Student: The target is a DUF1877 domain-containing protein from Acinetobacter: MSMIGNLLSISTQQLEDFIQSPNLLEAYVYGDQKDQQSQTLDLDKTWHSIHFILNGDAYGGQGPLAMVFFGGKEIGEDLGIGPARYLTAEQVKQVANAVEQVSDHQFSKQYDIEALDQADIYPNMWDEDSEEGLQYILPYFKDLKQFYQEAALRNQAVLIYIH

The starting minibinder has 90 residues: RRRFDGDLSREEFDRLLRRFLPDAEFAEFLERLRRKGPAMANPNNAALILDRVEGLGREPTEAERAYIREILFGPRRVTSRDVRAFLASQ

Folding the sequences together gives this model.
Amino acid sequence: MSMIGNLLSISTQQLEDFIQSPNLLEAYVYGDQKDQQSQTLDLDKTWHSIHFILNGDAYGGQGPLAMVFFGGKEIGEDLGIGPARYLTAEQVKQVANAVEQVSDHQFSKQYDIEALDQADIYPNMWDEDSEEGLQYILPYFKDLKQFYQEAALRNQAVLIYIH
Amino acid sequence: RRRFDGDLSREEFDRLLRRFLPDAEFAEFLERLRRKGPAMANPNNAALILDRVEGLGREPTEAERAYIREILFGPRRVTSRDVRAFLASQ
């Protein structure tokens, strides 16, 4: 089943508004009109492999690196594959600092196609060329690091959702 | 330019799964997916079976229906390696 991971940056004021009125979240997430400082990062099918490479576990982990996709609290109604989760601006800064410490080279060294297959990592097609898999994942990890750095500098919250 | 474009869309997944499960069990799967996410619901390994049977152009067998229930509702996690072995045996 296709599962597309997304990160959406919002102001802390918008987060409070959505906490008070969670029914408005879906229309905002899927709407065409967003604030100029809000950014959406489409991670495609890479979210699960990025989590595994950073944490060494399919869904678990310790500290801010485990929060990249599975941290925070649920908010609002089902968006397709469960509700969104939110990270506060303080949590976003913790995540941004943690992912910045993982170089692209270190991330590439942690990529192991056999480990991904054994851990049953989405999209469950890890019988392909090992080099091709890394070439797919690594650009998204670079974009993810930049996304969190920019959100942290702007003192933004982040919505995490899969659809 | 999506890598791994062999995935079922969510709409295709739901349509195909309804052919395997009674309405009550399909509703139970949706609730598990909403509450517990893909870790517990295990939709991806189910999708491998759904896509294979769709490609054959026939109705699901009882063995295939039972295996879908094992993937989605069973006490032990079924992995993609287990699914590949099942499909090879059919």

Where does it sit?

Tutor: Its N-terminal loop lies against target Ser2, Lys45 and Met125, its first three helices gather around target Met1, and its last helix faces acidic target residues Glu114, Asp117 and Asp120. All structures and outcomes here are computed, not measured. Substitutions are always in the binder, and each design is compared with the reference, the best so far.

Student: What happens with p.Ala47Leu, p.Ser80Thr and p.Arg81Glu?

Tutor: The design is predicted to bind more weakly. Arg81 forms salt bridges with target Glu114 and Asp117, whereas Glu81 makes no lasting contact, plausibly because like charges repel. Thr80 loses the backbone hydrogen bond to target Asp120, and Leu47 only grazes the target.

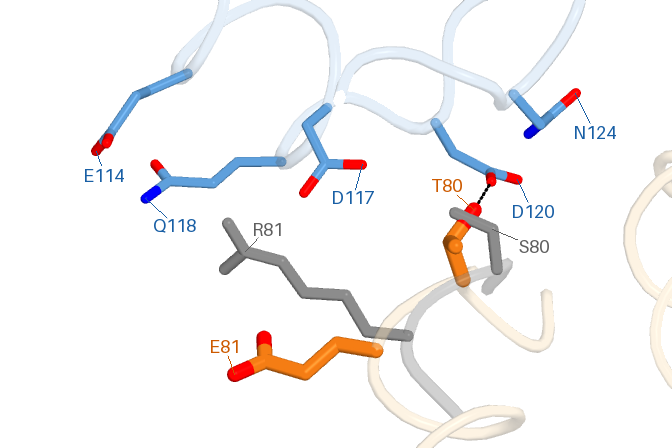
Substitutions p.Ser80Thr and p.Arg81Glu near target Glu114, Asp117 and Asp120, with old side chains gray, new ones orange and target residues blue. Only one of the repeated predictions is pictured each time, with dashes for its possible hydrogen bonds; a bond that most other predictions lack is treated as absent in the text.

Student: And p.Asp7His, p.Ser9Glu and p.Arg81Lys?

Tutor: Predicted binding is essentially unchanged, so the reference stays. His7 trades a salt bridge with target Lys45 for a hydrogen bond and adds packing against target Pro123 and Met125. Lys81, still positive, keeps the bridge to target Asp117. Position 9 remains peripheral.

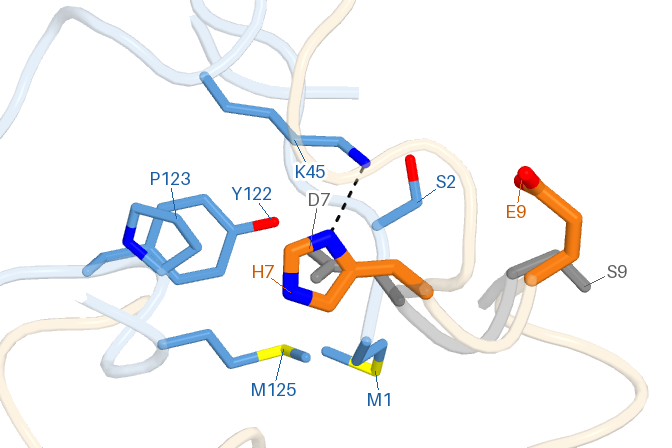
Substitutions p.Asp7His and p.Ser9Glu near target Ser2, Lys45 and Met125.

Student: What about p.Phe13Gln, p.Ala39Lys and p.Arg84Leu?

Tutor: This is predicted to bind far more weakly, with no reliable placement. In the reference, Phe13 and Ala39 rest against target Met1 and Tyr59, and Arg84 pairs with target Asp117. Making the first two polar or removing that charge could each hurt.

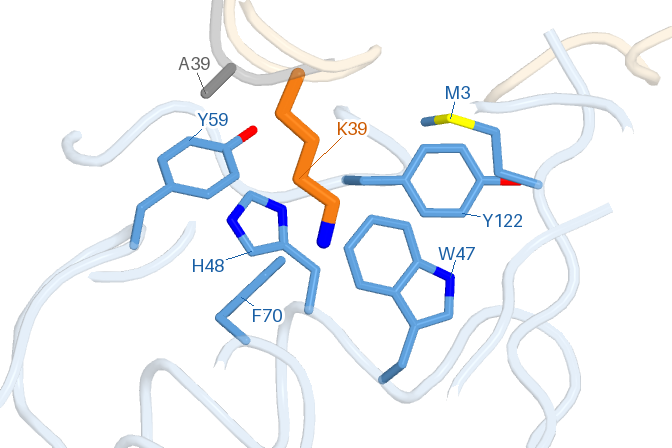
Substitution p.Ala39Lys, overlaid on the reference pose, near target Trp47 and Tyr59.

Student: How do p.Asn42Arg, p.Pro43Ala and p.Asn44Leu fare?

Tutor: They are predicted to bind more tightly and give us a new reference. In helix 3, Asn44 hydrogen-bonds to target Asn124; Leu44 instead nestles against target Met1, Met3 and Tyr122, a hydrophobic patch that may suit it better. Arg42 and Ala43 make little contact. The binder also shifts, pairing Arg1 with target Asp42 and Asp44, so the credit cannot be assigned.

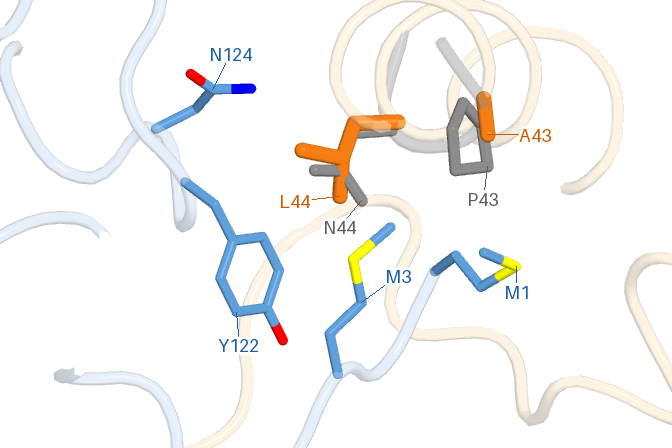
Substitutions p.Asn44Leu and p.Pro43Ala near target Met1, Met3 and Tyr122.

Student: Then p.Leu8Gln, p.Met40Thr and p.Leu44Arg?

Tutor: Much weaker binding is predicted, and the pose is uncertain. Met40 lies against target Met3, Trp47 and Ile81; threonine may be too short and polar there, while Arg44 would bring charge to Leu44's hydrophobic patch. Leu8 uses its backbone to bond with target Ser2.

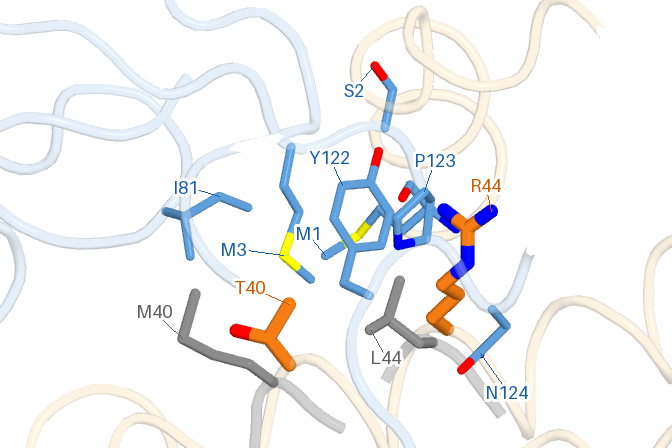
Substitutions p.Leu44Arg and p.Met40Thr, overlaid on the reference pose, near target Met3, Ile81 and Tyr122.

Student: What do p.Arg1Gln, p.Gly37Leu and p.Ser80Ile do?

Tutor: The design is expected to bind far more weakly and has no dependable pose. Gln1 cannot form Arg1's salt bridges, and Ile80 lacks serine's hydroxyl for bonding to target Asp120. Leucine might also distort the loop where Gly37's backbone bonds to target Tyr59.

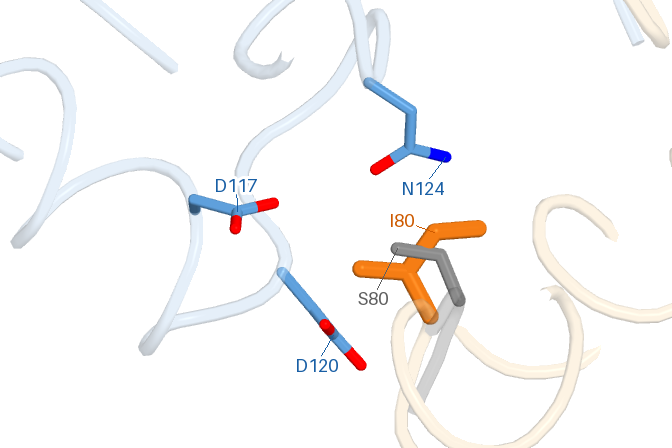
Substitution p.Ser80Ile near target Asp117, Asp120 and Asn124.

Student: And p.Leu8Ala, p.Pro38Val and p.Ser80Tyr?

Tutor: Predicted binding weakens sharply. Tyr80 touches target Asn124 but keeps only the backbone bond to target Asp120, perhaps because its hydroxyl sits too far out. Val38 merely brushes target Tyr59, where proline packs. Ala8 preserves its backbone bond, and Arg1 moves to target Asp143.

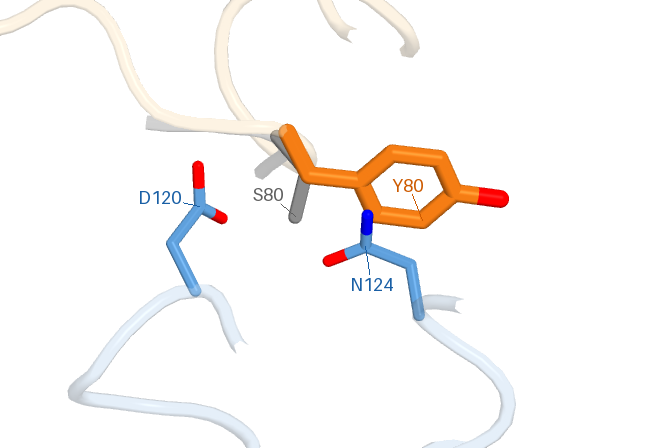
Substitution p.Ser80Tyr near target Asp120 and Asn124.

Student: What about p.Pro22Asp, p.Met40Phe and p.Pro75Arg?

Tutor: This one is predicted to bind much more weakly, without a trustworthy pose. A rigid ring may not fit where flexible Met40 meets target Met3 and Trp47. Neither proline holds the target, but replacing them could loosen the binder's loops.

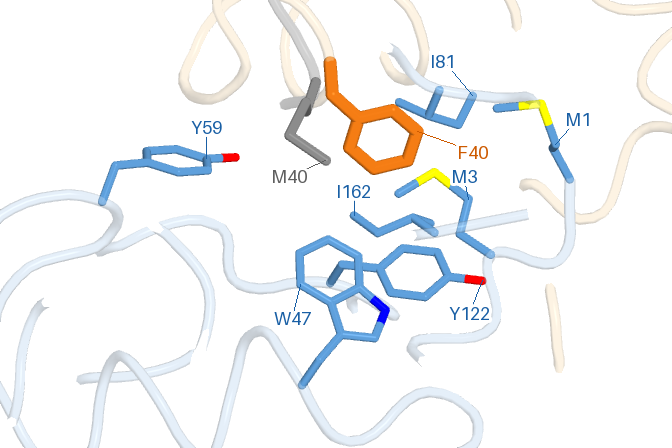
Substitution p.Met40Phe near target Met3, Trp47 and Ile81.

Student: How about p.Asp23Pro, p.Leu30Gln and p.Lys36Tyr?

Tutor: It is predicted to bind more weakly. Lys36 hydrogen-bonds to the backbone of target Ile81 and Pro83, as its amine is suited to do, while Tyr36 only skims the surface. Positions 23 and 30 lie away from the interface but could disturb helix 2.

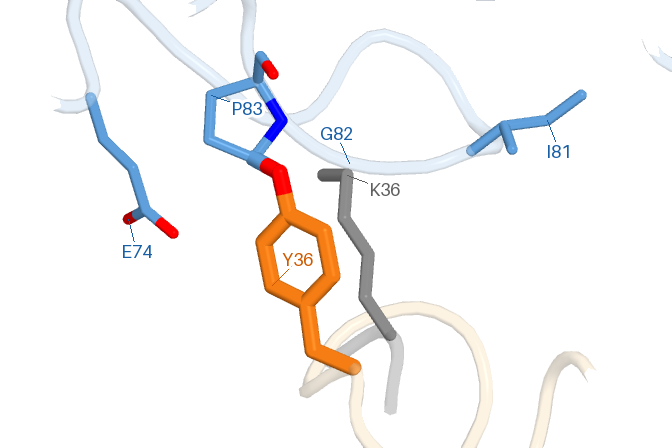
Substitution p.Lys36Tyr, with the old binder overlaid on the new pose, near target Ile81 and Pro83.

Student: And p.Phe4Gln, p.Ala43Ser and p.Arg84Lys?

Tutor: The prediction is for far weaker binding. Phe4 packs against target Lys45, Pro123, Met125 and Tyr136, whereas Gln4 offers just a hydrogen bond to target Lys45. That lost packing is the likeliest cause, since positions 43 and 84 make only glancing contacts before and after.

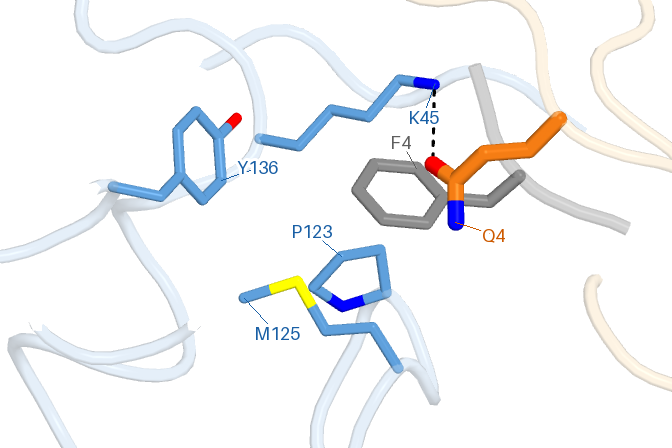
Substitution p.Phe4Gln near target Lys45, Pro123, Met125 and Tyr136.

Student: What comes of p.Leu16Arg, p.Pro38Ile and p.Ile49Tyr?

Tutor: The design is predicted to bind more tightly and becomes the reference. The contacts hardly explain it: positions 16 and 49 have no lasting ones, and Ile38 touches target Tyr59 less than proline does. Met40 gains packing against that tyrosine, but Gly37 loses its bond to it.

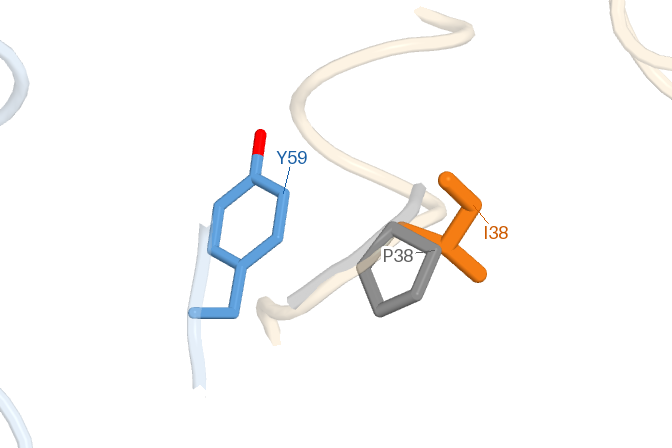
Substitution p.Pro38Ile near target Tyr59.

Student: Then p.Leu48Asp, p.Glu54Ala and p.Val83Ala?

Tutor: These are expected to bind far more weakly, with no credible pose. None of the original residues steadily contacts the target, so the interface offers no explanation. Losing hydrophobic Leu48 and Val83 might destabilize the binder's helices.

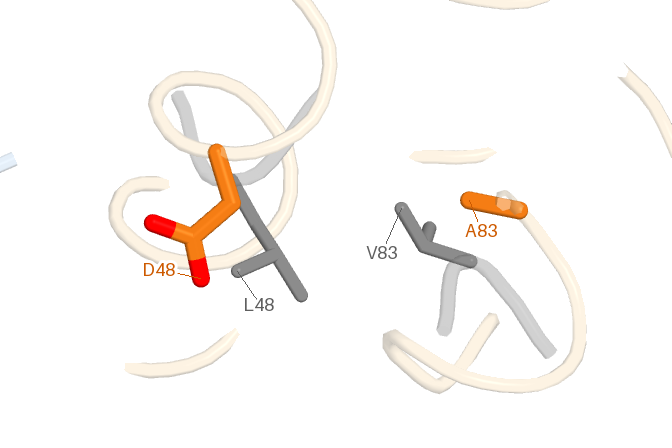
Substitutions p.Leu48Asp and p.Val83Ala, overlaid on the reference pose, with no target residue close enough to draw.

Student: And p.Arg10Gln, p.Arg34Val and p.Ala43Ile?

Tutor: Again the design is predicted to bind much more weakly and cannot be placed reliably. Glutamine may not reach the backbone of target Gly80 as Arg10 does. Val34 removes a positive charge near target Asp78, and Ile43 could crowd target Met1 and Met3.

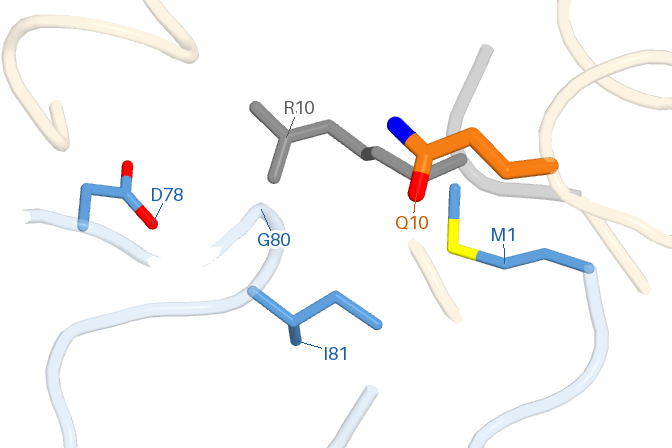
Substitution p.Arg10Gln near target Met1, Asp78 and Gly80.

Student: What about p.Leu8Gln, p.Met40Ile and p.Leu44Tyr?

Tutor: Predicted binding stays about level, and the reference stands. Gln8 keeps the backbone bond to target Ser2. Ile40 still packs against target Met3, Trp47 and Tyr59, while Tyr44 leaves the target methionines for target Tyr122, Pro123 and Asn124. Tolerance of Gln8 here suggests that Thr40 or Arg44 caused the earlier drop.

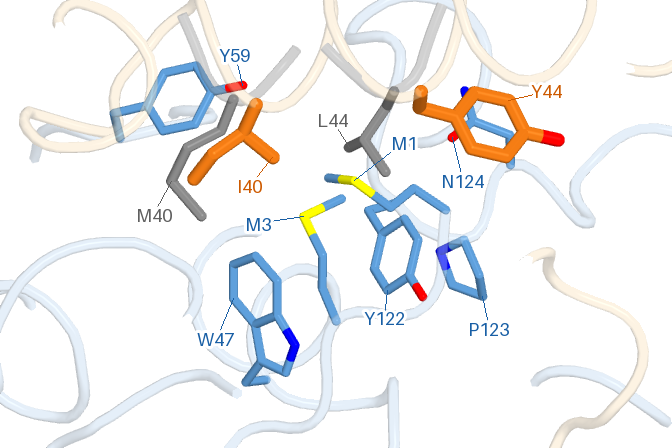
Substitutions p.Met40Ile and p.Leu44Tyr near target Met3, Trp47 and Tyr122.

Student: How do p.Arg2Gly, p.Phe4Leu and p.Gly6Ala turn out?

Tutor: They are predicted to bind far more weakly. Gly2 gives up Arg2's salt bridge to target Glu128 and backbone bond to target Lys45. Leu4 keeps target Met125 but loses target Lys45 and Pro123, suggesting that the ring matters. Ala6 retains its backbone bond to target Met1, but Arg1's bridges to target Asp42 and Asp44 disappear.

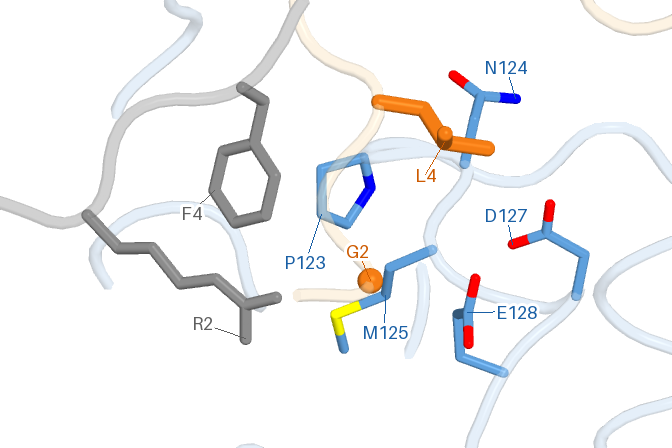
Substitutions p.Phe4Leu and p.Arg2Gly, with the old binder overlaid on the new pose, near target Pro123, Met125 and Glu128.

Student: And p.Arg34Lys, p.Gly55Ala and p.Asp82Glu?

Tutor: Tighter binding is predicted, making this the reference. Lys34 settles against target Asp78 and Gly82, which arginine only brushes. Ala55 and Glu82 make no lasting contact but may stabilize their helices. Arg1 moves to target Asp143, as it also does in designs that do not improve.

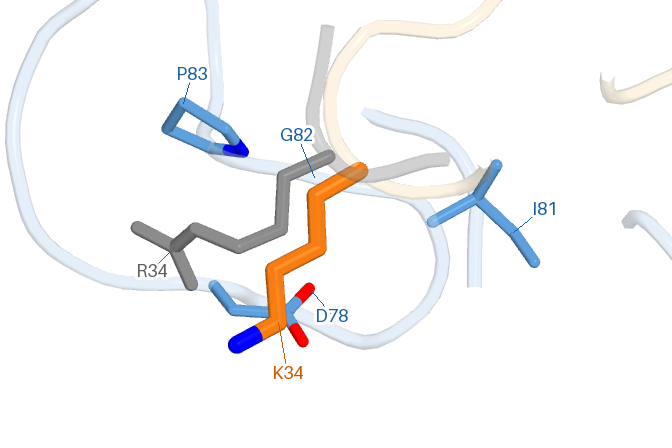
Substitution p.Arg34Lys near target Asp78 and Gly82.

Student: Which design is best overall?

Tutor: That last one, predicted to bind far more tightly than the start, with a confidently modelled interface. It carries p.Leu16Arg, p.Arg34Lys, p.Pro38Ile, p.Asn42Arg, p.Pro43Ala, p.Asn44Leu, p.Ile49Tyr, p.Gly55Ala and p.Asp82Glu.

Its sequence is: RRRFDGDLSREEFDRRLRRFLPDAEFAEFLERLKRKGIAMARALNAALYLDRVEALGREPTEAERAYIREILFGPRRVTSREVRAFLASQ

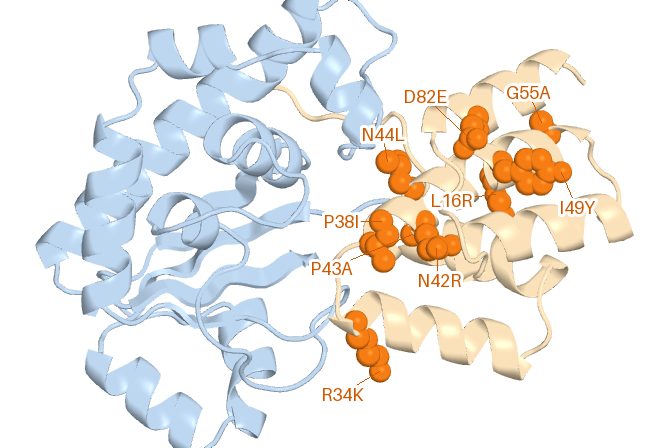
The final complex, with the target pale blue, the binder pale orange and side chains that differ from the start as orange spheres.

Student: So what does this target want from a binder?

Tutor: Every design changes several residues together, so these rules are inferences. The predictions favor an arginine-rich N-terminus facing target carboxylates, and an aromatic ring at binder position 4 against target Lys45, Pro123 and Met125. They favor methionine or isoleucine at 40 against target Met3 and Trp47, and leucine or tyrosine at 44 against target Tyr122. Arg10 and Lys36 suit the target backbone from Gly80 to Pro83, with Lys34 alongside. Small, polar Ser80 suits target Asp120, and a positive residue at 81 suits target Asp117.

They disfavor an acid at 81, bulk at 80, threonine or phenylalanine at 40, charge at 44, and stripping hydrophobic residues that may support the binder's own fold.